# Mutating an antibody Fv against a DUF6233 protein

The target is a DUF6233 domain-containing protein from *Streptomyces*.

Target sequence: MPEVQWRIQYGIGAVRRPVMVHTGDCSMGMARSRPTSREQAVQALTQGVEACPICRADSGLGMLEA

Starting Fv, with heavy (HC) and light (LC) chains each numbered sequentially: VH: EVQLVQSGAEVKKPGSSVKVSCKASGYTSTINLYHWVRQAPGQGLEWIGYIISRIGETKYAQKFQGRVTLTSDKSTSTAYMELSSLRSEDTAVYYCARHEIPGSPIVVWGQGTTVTVSS VL: DIQMTQSPSSLSASVGDRVTITCRASEHIEVWLSWYQQKPGKVPKLLIYNADILEEGVPSRFSGSGSGTDFTLTISSLQPEDVATYYCQHSKNLPLTFGQGTRLEIK

The two are predicted to dock like this:
């Protein structure tokens, strides 16, 4: 099982900008991502950071309605 | 297009409870998180908590833990905030706020509900 | 909890002036900072998120900058309709907290 449930991927540059939220086991963007808490992952999505279309972290966080 | 409509003003006595509703309309959004924020007269904004309506997950600021309960009714697209053991310092305008679109920073605010606590 | 301190608490400026409002976080919050505008008698409105991204529909005279602990909201040329109280708010962790607000008036 993954030790980390959520990760935030950051962009390239001096100011590390959050660009995507992933589940902890998602392989996309691993080189520039950091573990994060459930609360921070939720807040990132509420602040305009996108959920990875592959791992669907928004669905995993329970934030999607049908 | 997207609106949050809150219930009307309330006048309450100390020690009682208030329940404010926040009805969403015009949404096709998949994000279902409601924030609650209050503003005392002449004061700044204070975060109370949030609820993720689909799963009922709540988080509260510690100041309100034990006195606030956030609930939601998915069938009516309505979120509720109940605050108990009211004190005069709870006199404020209470706002709900919600996202419109996943991956969008747009936060829609309700019109506010004035709660006045007086003897 | 992370405390947000705004400066100044109030200011008066003339139409056309460049206005700068600052916000300092008590801990590093990366870029997890938003700016809100609240006009008299109105609900708060989001202006800037992630420190420097302009919300859709917000006039381009508004801009944000900063990361870490020090953040700035700038109005490049003040307009009469910009009379409002401005709040910064962090979303690094819970609880979310707001700055105390900056009242902006026209001379």

Binding has not been measured, and all structures and effects described here come from a predictive model.

## Light-chain edge and heavy-chain loops

Step 1 introduces the framework mutation LC Y49V, which is predicted to be neutral, so the starting design remains the current lead. Both side chains only graze target Q47. Nearby, LC S91 gains a hydrogen bond to Q47 while LC S34 and N50 lose theirs.

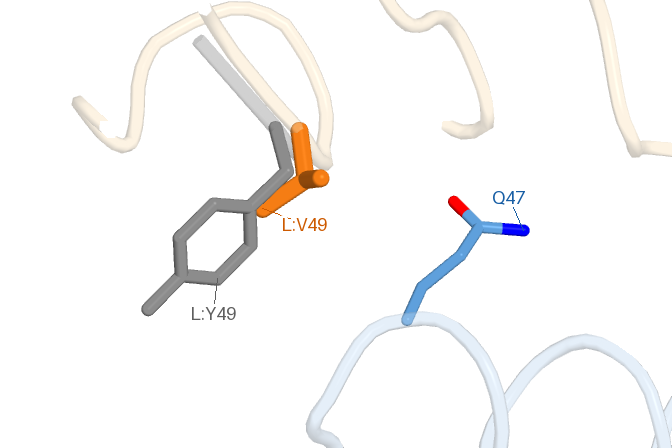
LC Y49V beside target Q47, with the old side chain gray, the new one orange and the target blue. Throughout, dashed lines are the polar contacts of just the one model drawn; the discussion ignores those that don't recur across predictions.

With LC V31Y in CDR-L1 (step 2), computed binding goes down. The valine rests against target P18, whereas the mutant cannot be placed reliably. Tyrosine may be too bulky here.

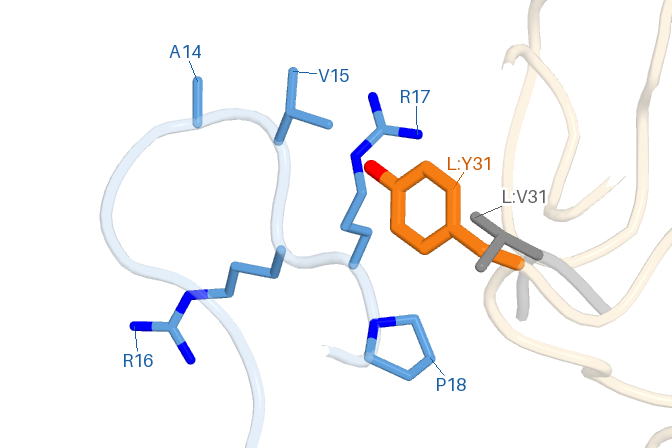
LC V31Y with target residues A14 to P18.

Step 3, HC T30I/E57S in CDR-H1 and CDR-H2, ranks lower. In the current lead, HC T30 touches target L64 and bonds backbone to backbone with E65, while HC E57 forms a salt bridge with target R38. Removing that charge pair is a plausible cost, but the mutant's placement is uncertain and neither mutation is tested alone.

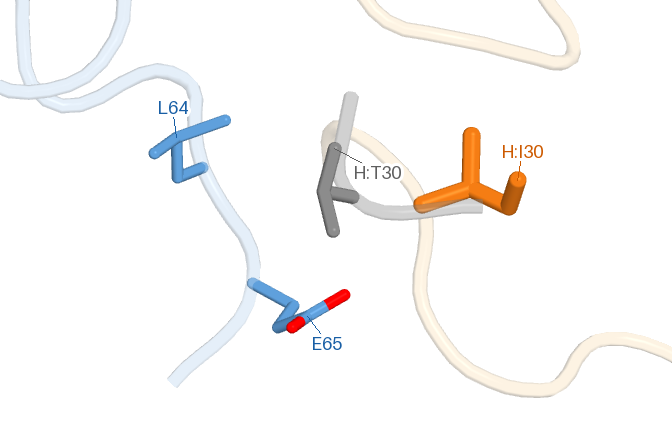
HC T30I with target L64 and E65.

HC S104R in CDR-H3 (step 4) gives a large predicted gain and becomes the current lead. Arginine, like serine, merely brushes target G48, so the contacts do not explain the improvement.

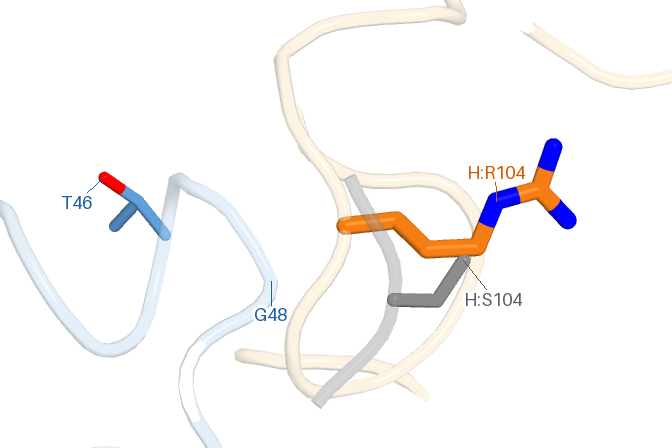
HC S104R with target T46 and G48.

Step 5, the adjacent HC P105D, is predicted to be deleterious. Proline lies against target Q47, but aspartate finds no lasting partner, and the backbone bond between HC T30 and target E65 disappears. The rigid ring may both supply contact and shape the loop.

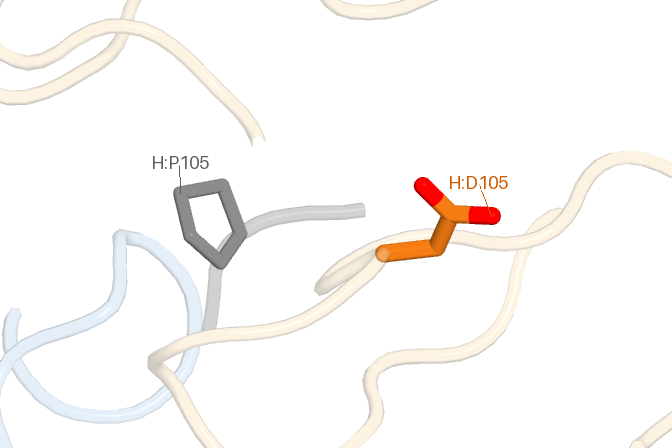
HC P105D, with the earlier binder overlaid on the new pose and no target residue near enough to draw.

Computed binding falls sharply in step 6, HC N32A/I52W in CDR-H1 and CDR-H2. Beforehand, HC N32 hydrogen-bonds to target M63 and E65, and HC I52 sits against the hydrophobic V42 and M63. The mutant has no dependable pose; crowding by tryptophan and loss of the asparagine amide are both possible causes.

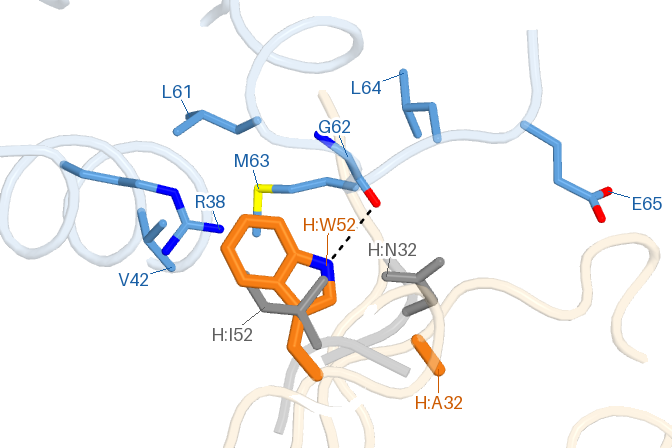
HC N32A/I52W with target R38, V42 and L61 to E65.

## CDR-H3, CDR-L3 and their neighbours

Step 7 pairs HC I106L in CDR-H3 with LC S91T in CDR-L3 and ranks higher, so both enter the current lead. Leucine reaches target Q47, where isoleucine had no stable contact, and threonine keeps serine's contact with Q47. HC I101 also settles against target L45. Closer packing along this helix may explain the gain, though neither mutation can be credited separately.

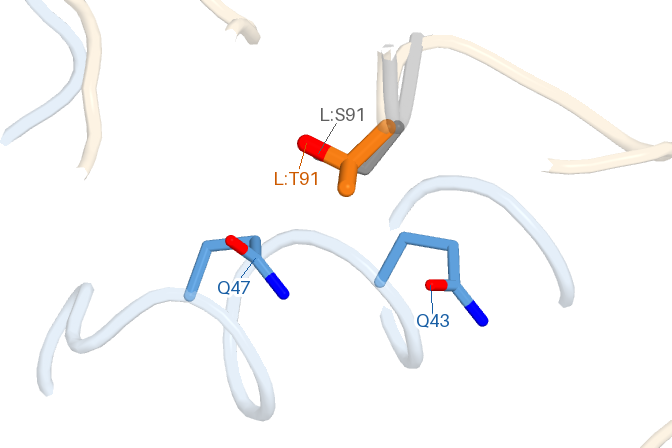
LC S91T with target Q43 and Q47.

Step 8, HC R54H in CDR-H2 with LC T91I/L94F in CDR-L3, brings a large predicted loss. Histidine keeps the hydrogen bond to the target L64 backbone but loses contact with E65. LC I91 adds target Q43, and LC F94 stays on E39. HC I55, I101 and L106 disengage from target G62, L45 and Q47 respectively, suggesting that the combination disturbs the wider fit.

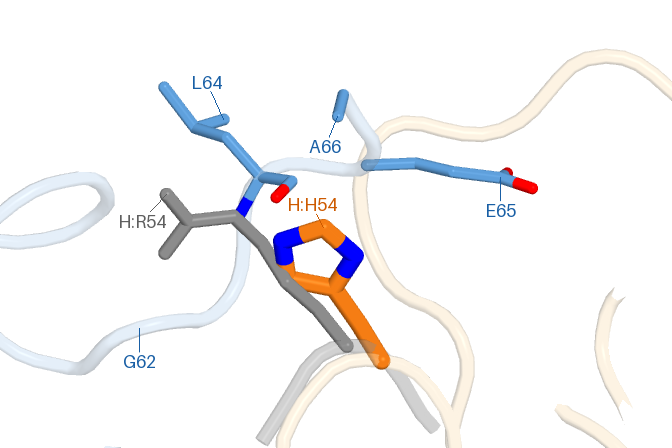
HC R54H with target G62, L64, E65 and A66.

LC Y49V/D52G/L94P (step 9), spanning the framework, CDR-L2 and CDR-L3, is predicted to be beneficial and is carried forward. Valine and proline retain contact with target Q47 and E39, while glycine gives up a salt bridge to R17. HC T30 and LC E30 gain packing against target L64 and Y10, which may compensate, although HC E57 now approaches the similarly charged target E39. Since Y49V alone was neutral earlier, the gain probably involves the other mutations or the new background.

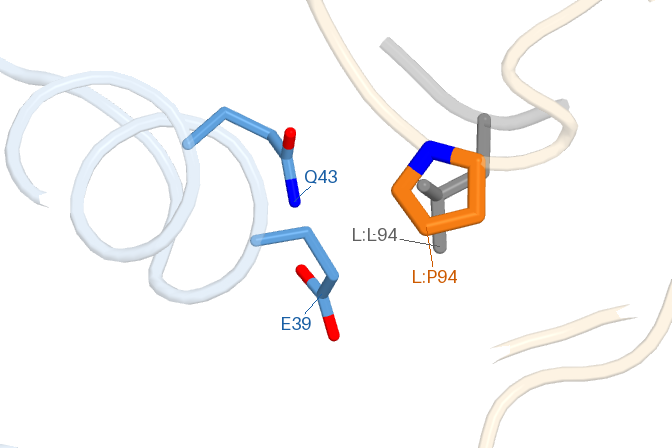
LC L94P with target E39 and Q43.

Step 10 combines HC H99P/I101H in CDR-H3 with the reversion LC V49Y and ranks far lower. Proline still touches target T46 but cannot donate the hydrogen bond that histidine made to its backbone. HC H101 loses the contacts with target L45 and T46, and LC Y49 only skims Q47. A looser hold on the end of the helix is a likely cause.

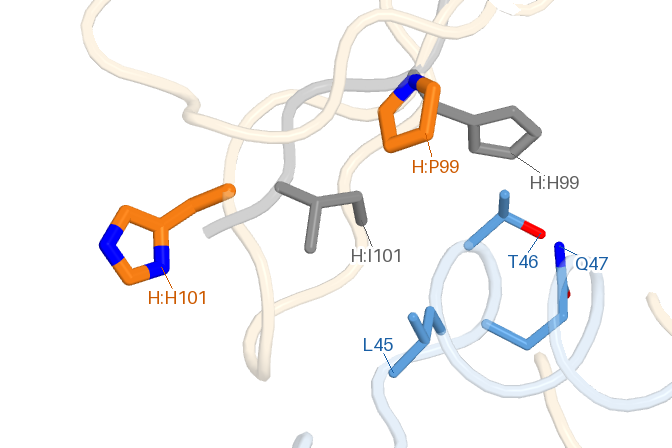
HC H99P/I101H with target L45, T46 and Q47.

A predicted loss follows step 11, HC H99Y with LC W32F/T91S. The bond to the target T46 backbone again disappears. In CDR-L1, phenylalanine keeps target P18 and Q40 but loses I8, A44 and V49, a hydrophobic patch that the larger indole covers. A new hydrogen bond from the LC S91 backbone to target Q40 apparently does not offset these changes.

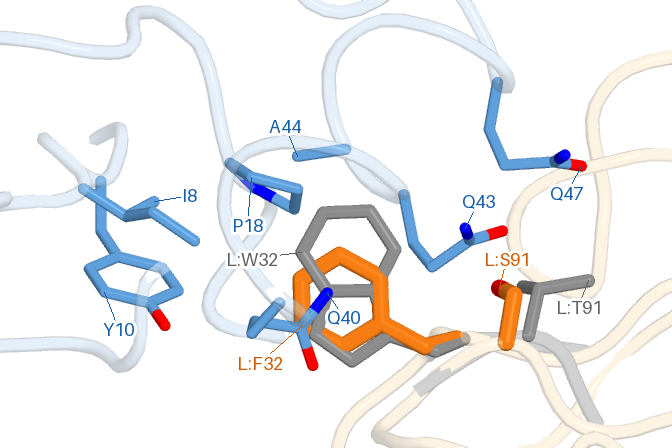
LC W32F/T91S with target I8, P18, Q40, A44 and Q47.

In step 12, HC H99L with LC N50F/T91K, computed binding drops steeply. Leucine touches target T46 and G48 without the backbone hydrogen bond. In CDR-L2, phenylalanine spreads over target R17, P18, Q47 and V49 but forfeits asparagine's bond to the Q47 backbone. Lysine stays against Q47 with no evident partner for its charge. Added packing seems a poor substitute for matched polar groups here.

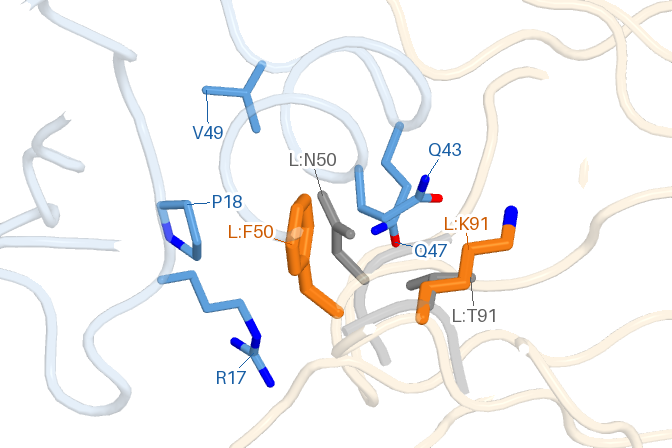
LC N50F/T91K with target R17, P18, Q43, Q47 and V49.

## Along the target helix from R38 to Q47

Step 13, HC I31L/L33R in CDR-H1 with LC L96A in CDR-L3, is predicted to be strongly deleterious. In the current lead, HC I31 contacts target M63, HC L33 lies near V42, T46 and M63, and LC L96 meets Q43. Arginine may suit these largely nonpolar surroundings poorly, and alanine may leave a gap, but the modelled complex is too uncertain to tell.

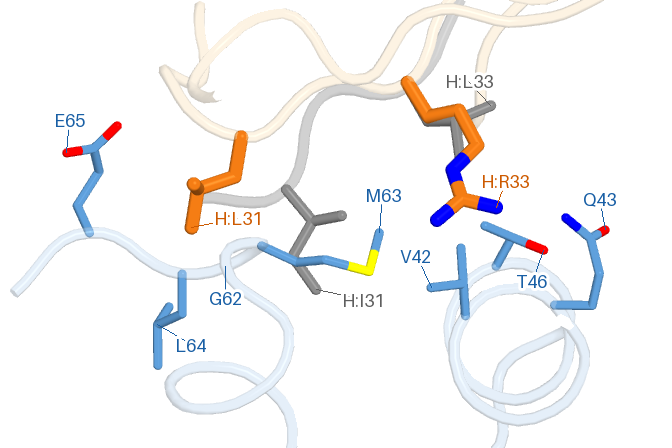
HC I31L/L33R overlaid on the earlier design's pose, with target V42, T46 and M63.

On its own, LC S34K in CDR-L1 (step 14) ranks lower. Lysine leans against target Q47 instead of hydrogen-bonding to it, and LC N50 loses its bond to the Q47 backbone, although LC T91 gains one to that residue. The site appears to favor a small polar side chain.

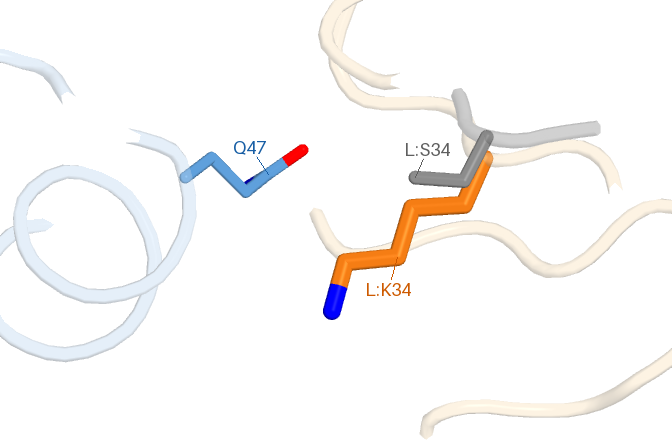
LC S34K with target Q47.

Computed binding goes down with LC L96E (step 15). Glutamate preserves leucine's contact with target Q43 and even adds a hydrogen bond, so the contacts alone do not account for the loss. The cost of stripping water from a carboxylate may outweigh the new bond.

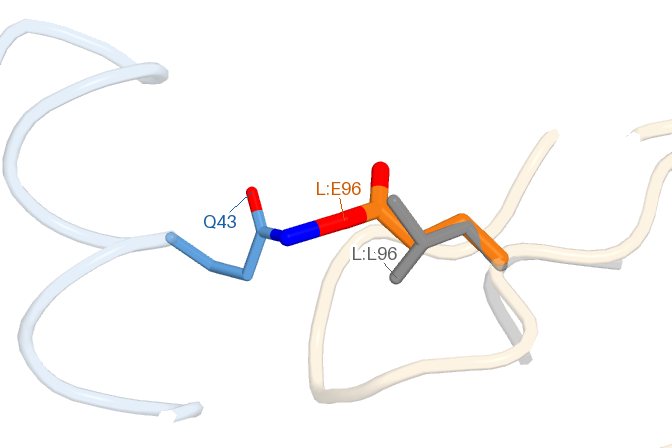
LC L96E with target Q43.

Step 16, HC K59E in CDR-H2, yields a predicted loss. Lysine forms a salt bridge with target E39, whereas glutamate places a negative charge beside it, most likely turning attraction into repulsion.

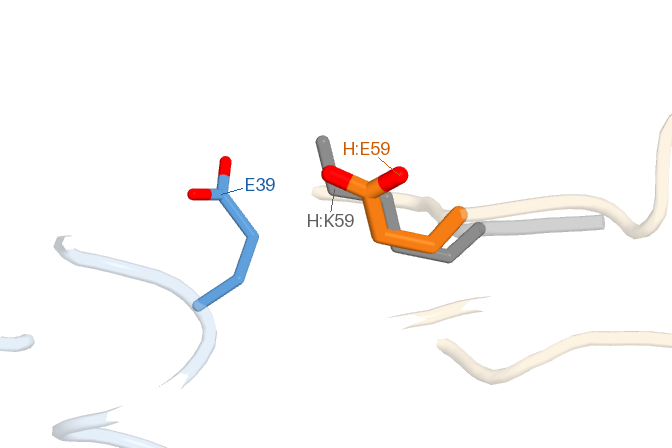
HC K59E with target E39.

HC I101K in CDR-H3 (step 17) leaves computed binding about level and is not adopted. Isoleucine's packing against target L45 and T46 gives way to glancing contacts with L45, V49, E50 and A51. That packing thus seems dispensable, which hints that its loss was not the main cost in step 10.

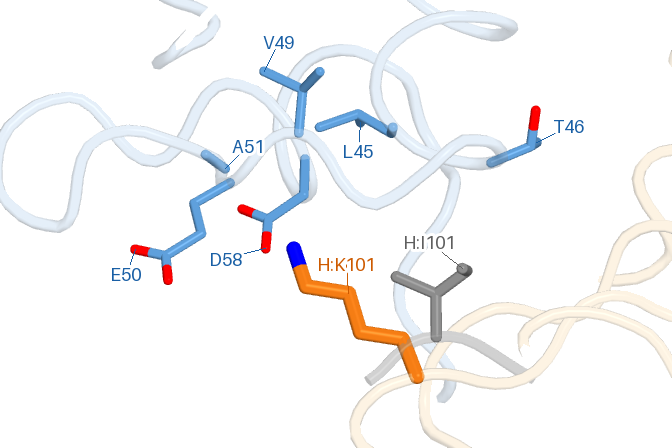
HC I101K with target L45, T46, V49, E50 and A51.

Step 18, LC N50D/T91S in CDR-L2 and CDR-L3, ranks lower. Aspartate lacks the amide donor and loses the bond to the target Q47 backbone, while its own backbone bonds to R17. LC S91 and W32 gain hydrogen bonds to target Q40, and LC K92 loses contact with it. Either mutation could be responsible.

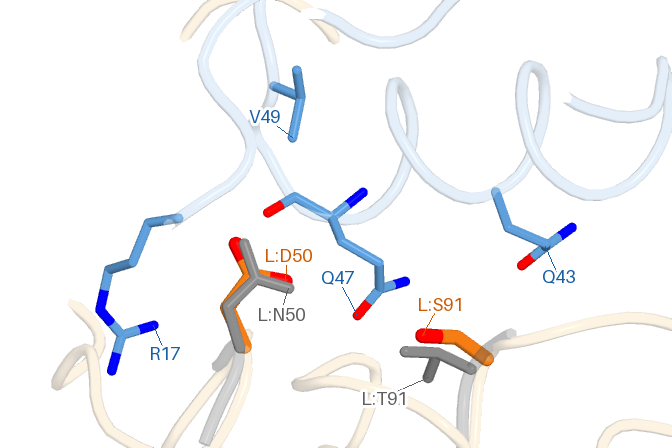
LC N50D/T91S with target R17, Q43, Q47 and V49.

## The whole interface

The best design is the lead from step 9, which ranks far higher than the start. It carries HC S104R/I106L and LC Y49V/D52G/S91T/L94P, and its interface is predicted with confidence.

Final Fv: VH: EVQLVQSGAEVKKPGSSVKVSCKASGYTSTINLYHWVRQAPGQGLEWIGYIISRIGETKYAQKFQGRVTLTSDKSTSTAYMELSSLRSEDTAVYYCARHEIPGRPLVVWGQGTTVTVSS VL: DIQMTQSPSSLSASVGDRVTITCRASEHIEVWLSWYQQKPGKVPKLLIVNAGILEEGVPSRFSGSGSGTDFTLTISSLQPEDVATYYCQHTKNPPLTFGQGTRLEIK

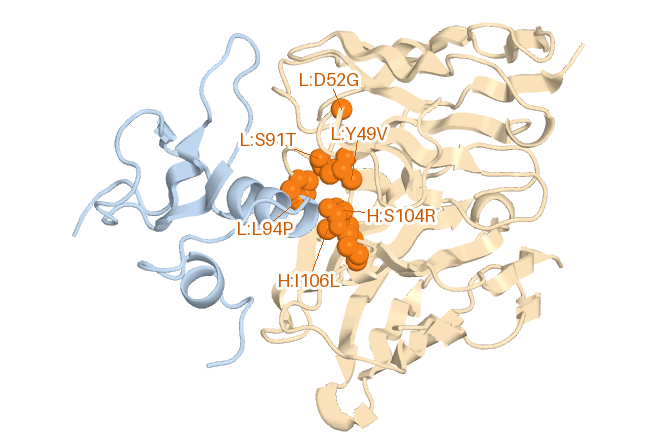
The final complex, with the target pale blue, the binder pale orange and side chains that differ from the start as orange spheres.

The predictions favor a binder that matches the target helix from R38 to Q47. At its charged end, they favor a positive HC K59 opposite target E39 and, less certainly, a negative HC E57 opposite R38. In the middle, nonpolar LC L96 and HC I52 cover target Q43 and V42. At target T46 and Q47, the preference is for hydrogen-bond donors, namely a small LC S34 and, judging from combined mutations, HC H99 and LC N50, with a compact LC T91 alongside.

Beside the helix, the models favor a large aromatic LC W32 over target I8, P18, A44 and V49, and a modest hydrophobic LC V31 against P18. HC R104 is strongly favored for reasons the contacts do not reveal, HC P105 is preferred to aspartate, and HC 101 tolerates lysine. The predictions argue against like charges near target E39, charged residues at LC 34 or 96, a bulky ring at LC 31, and trading hydrogen bonds to the target backbone for extra packing.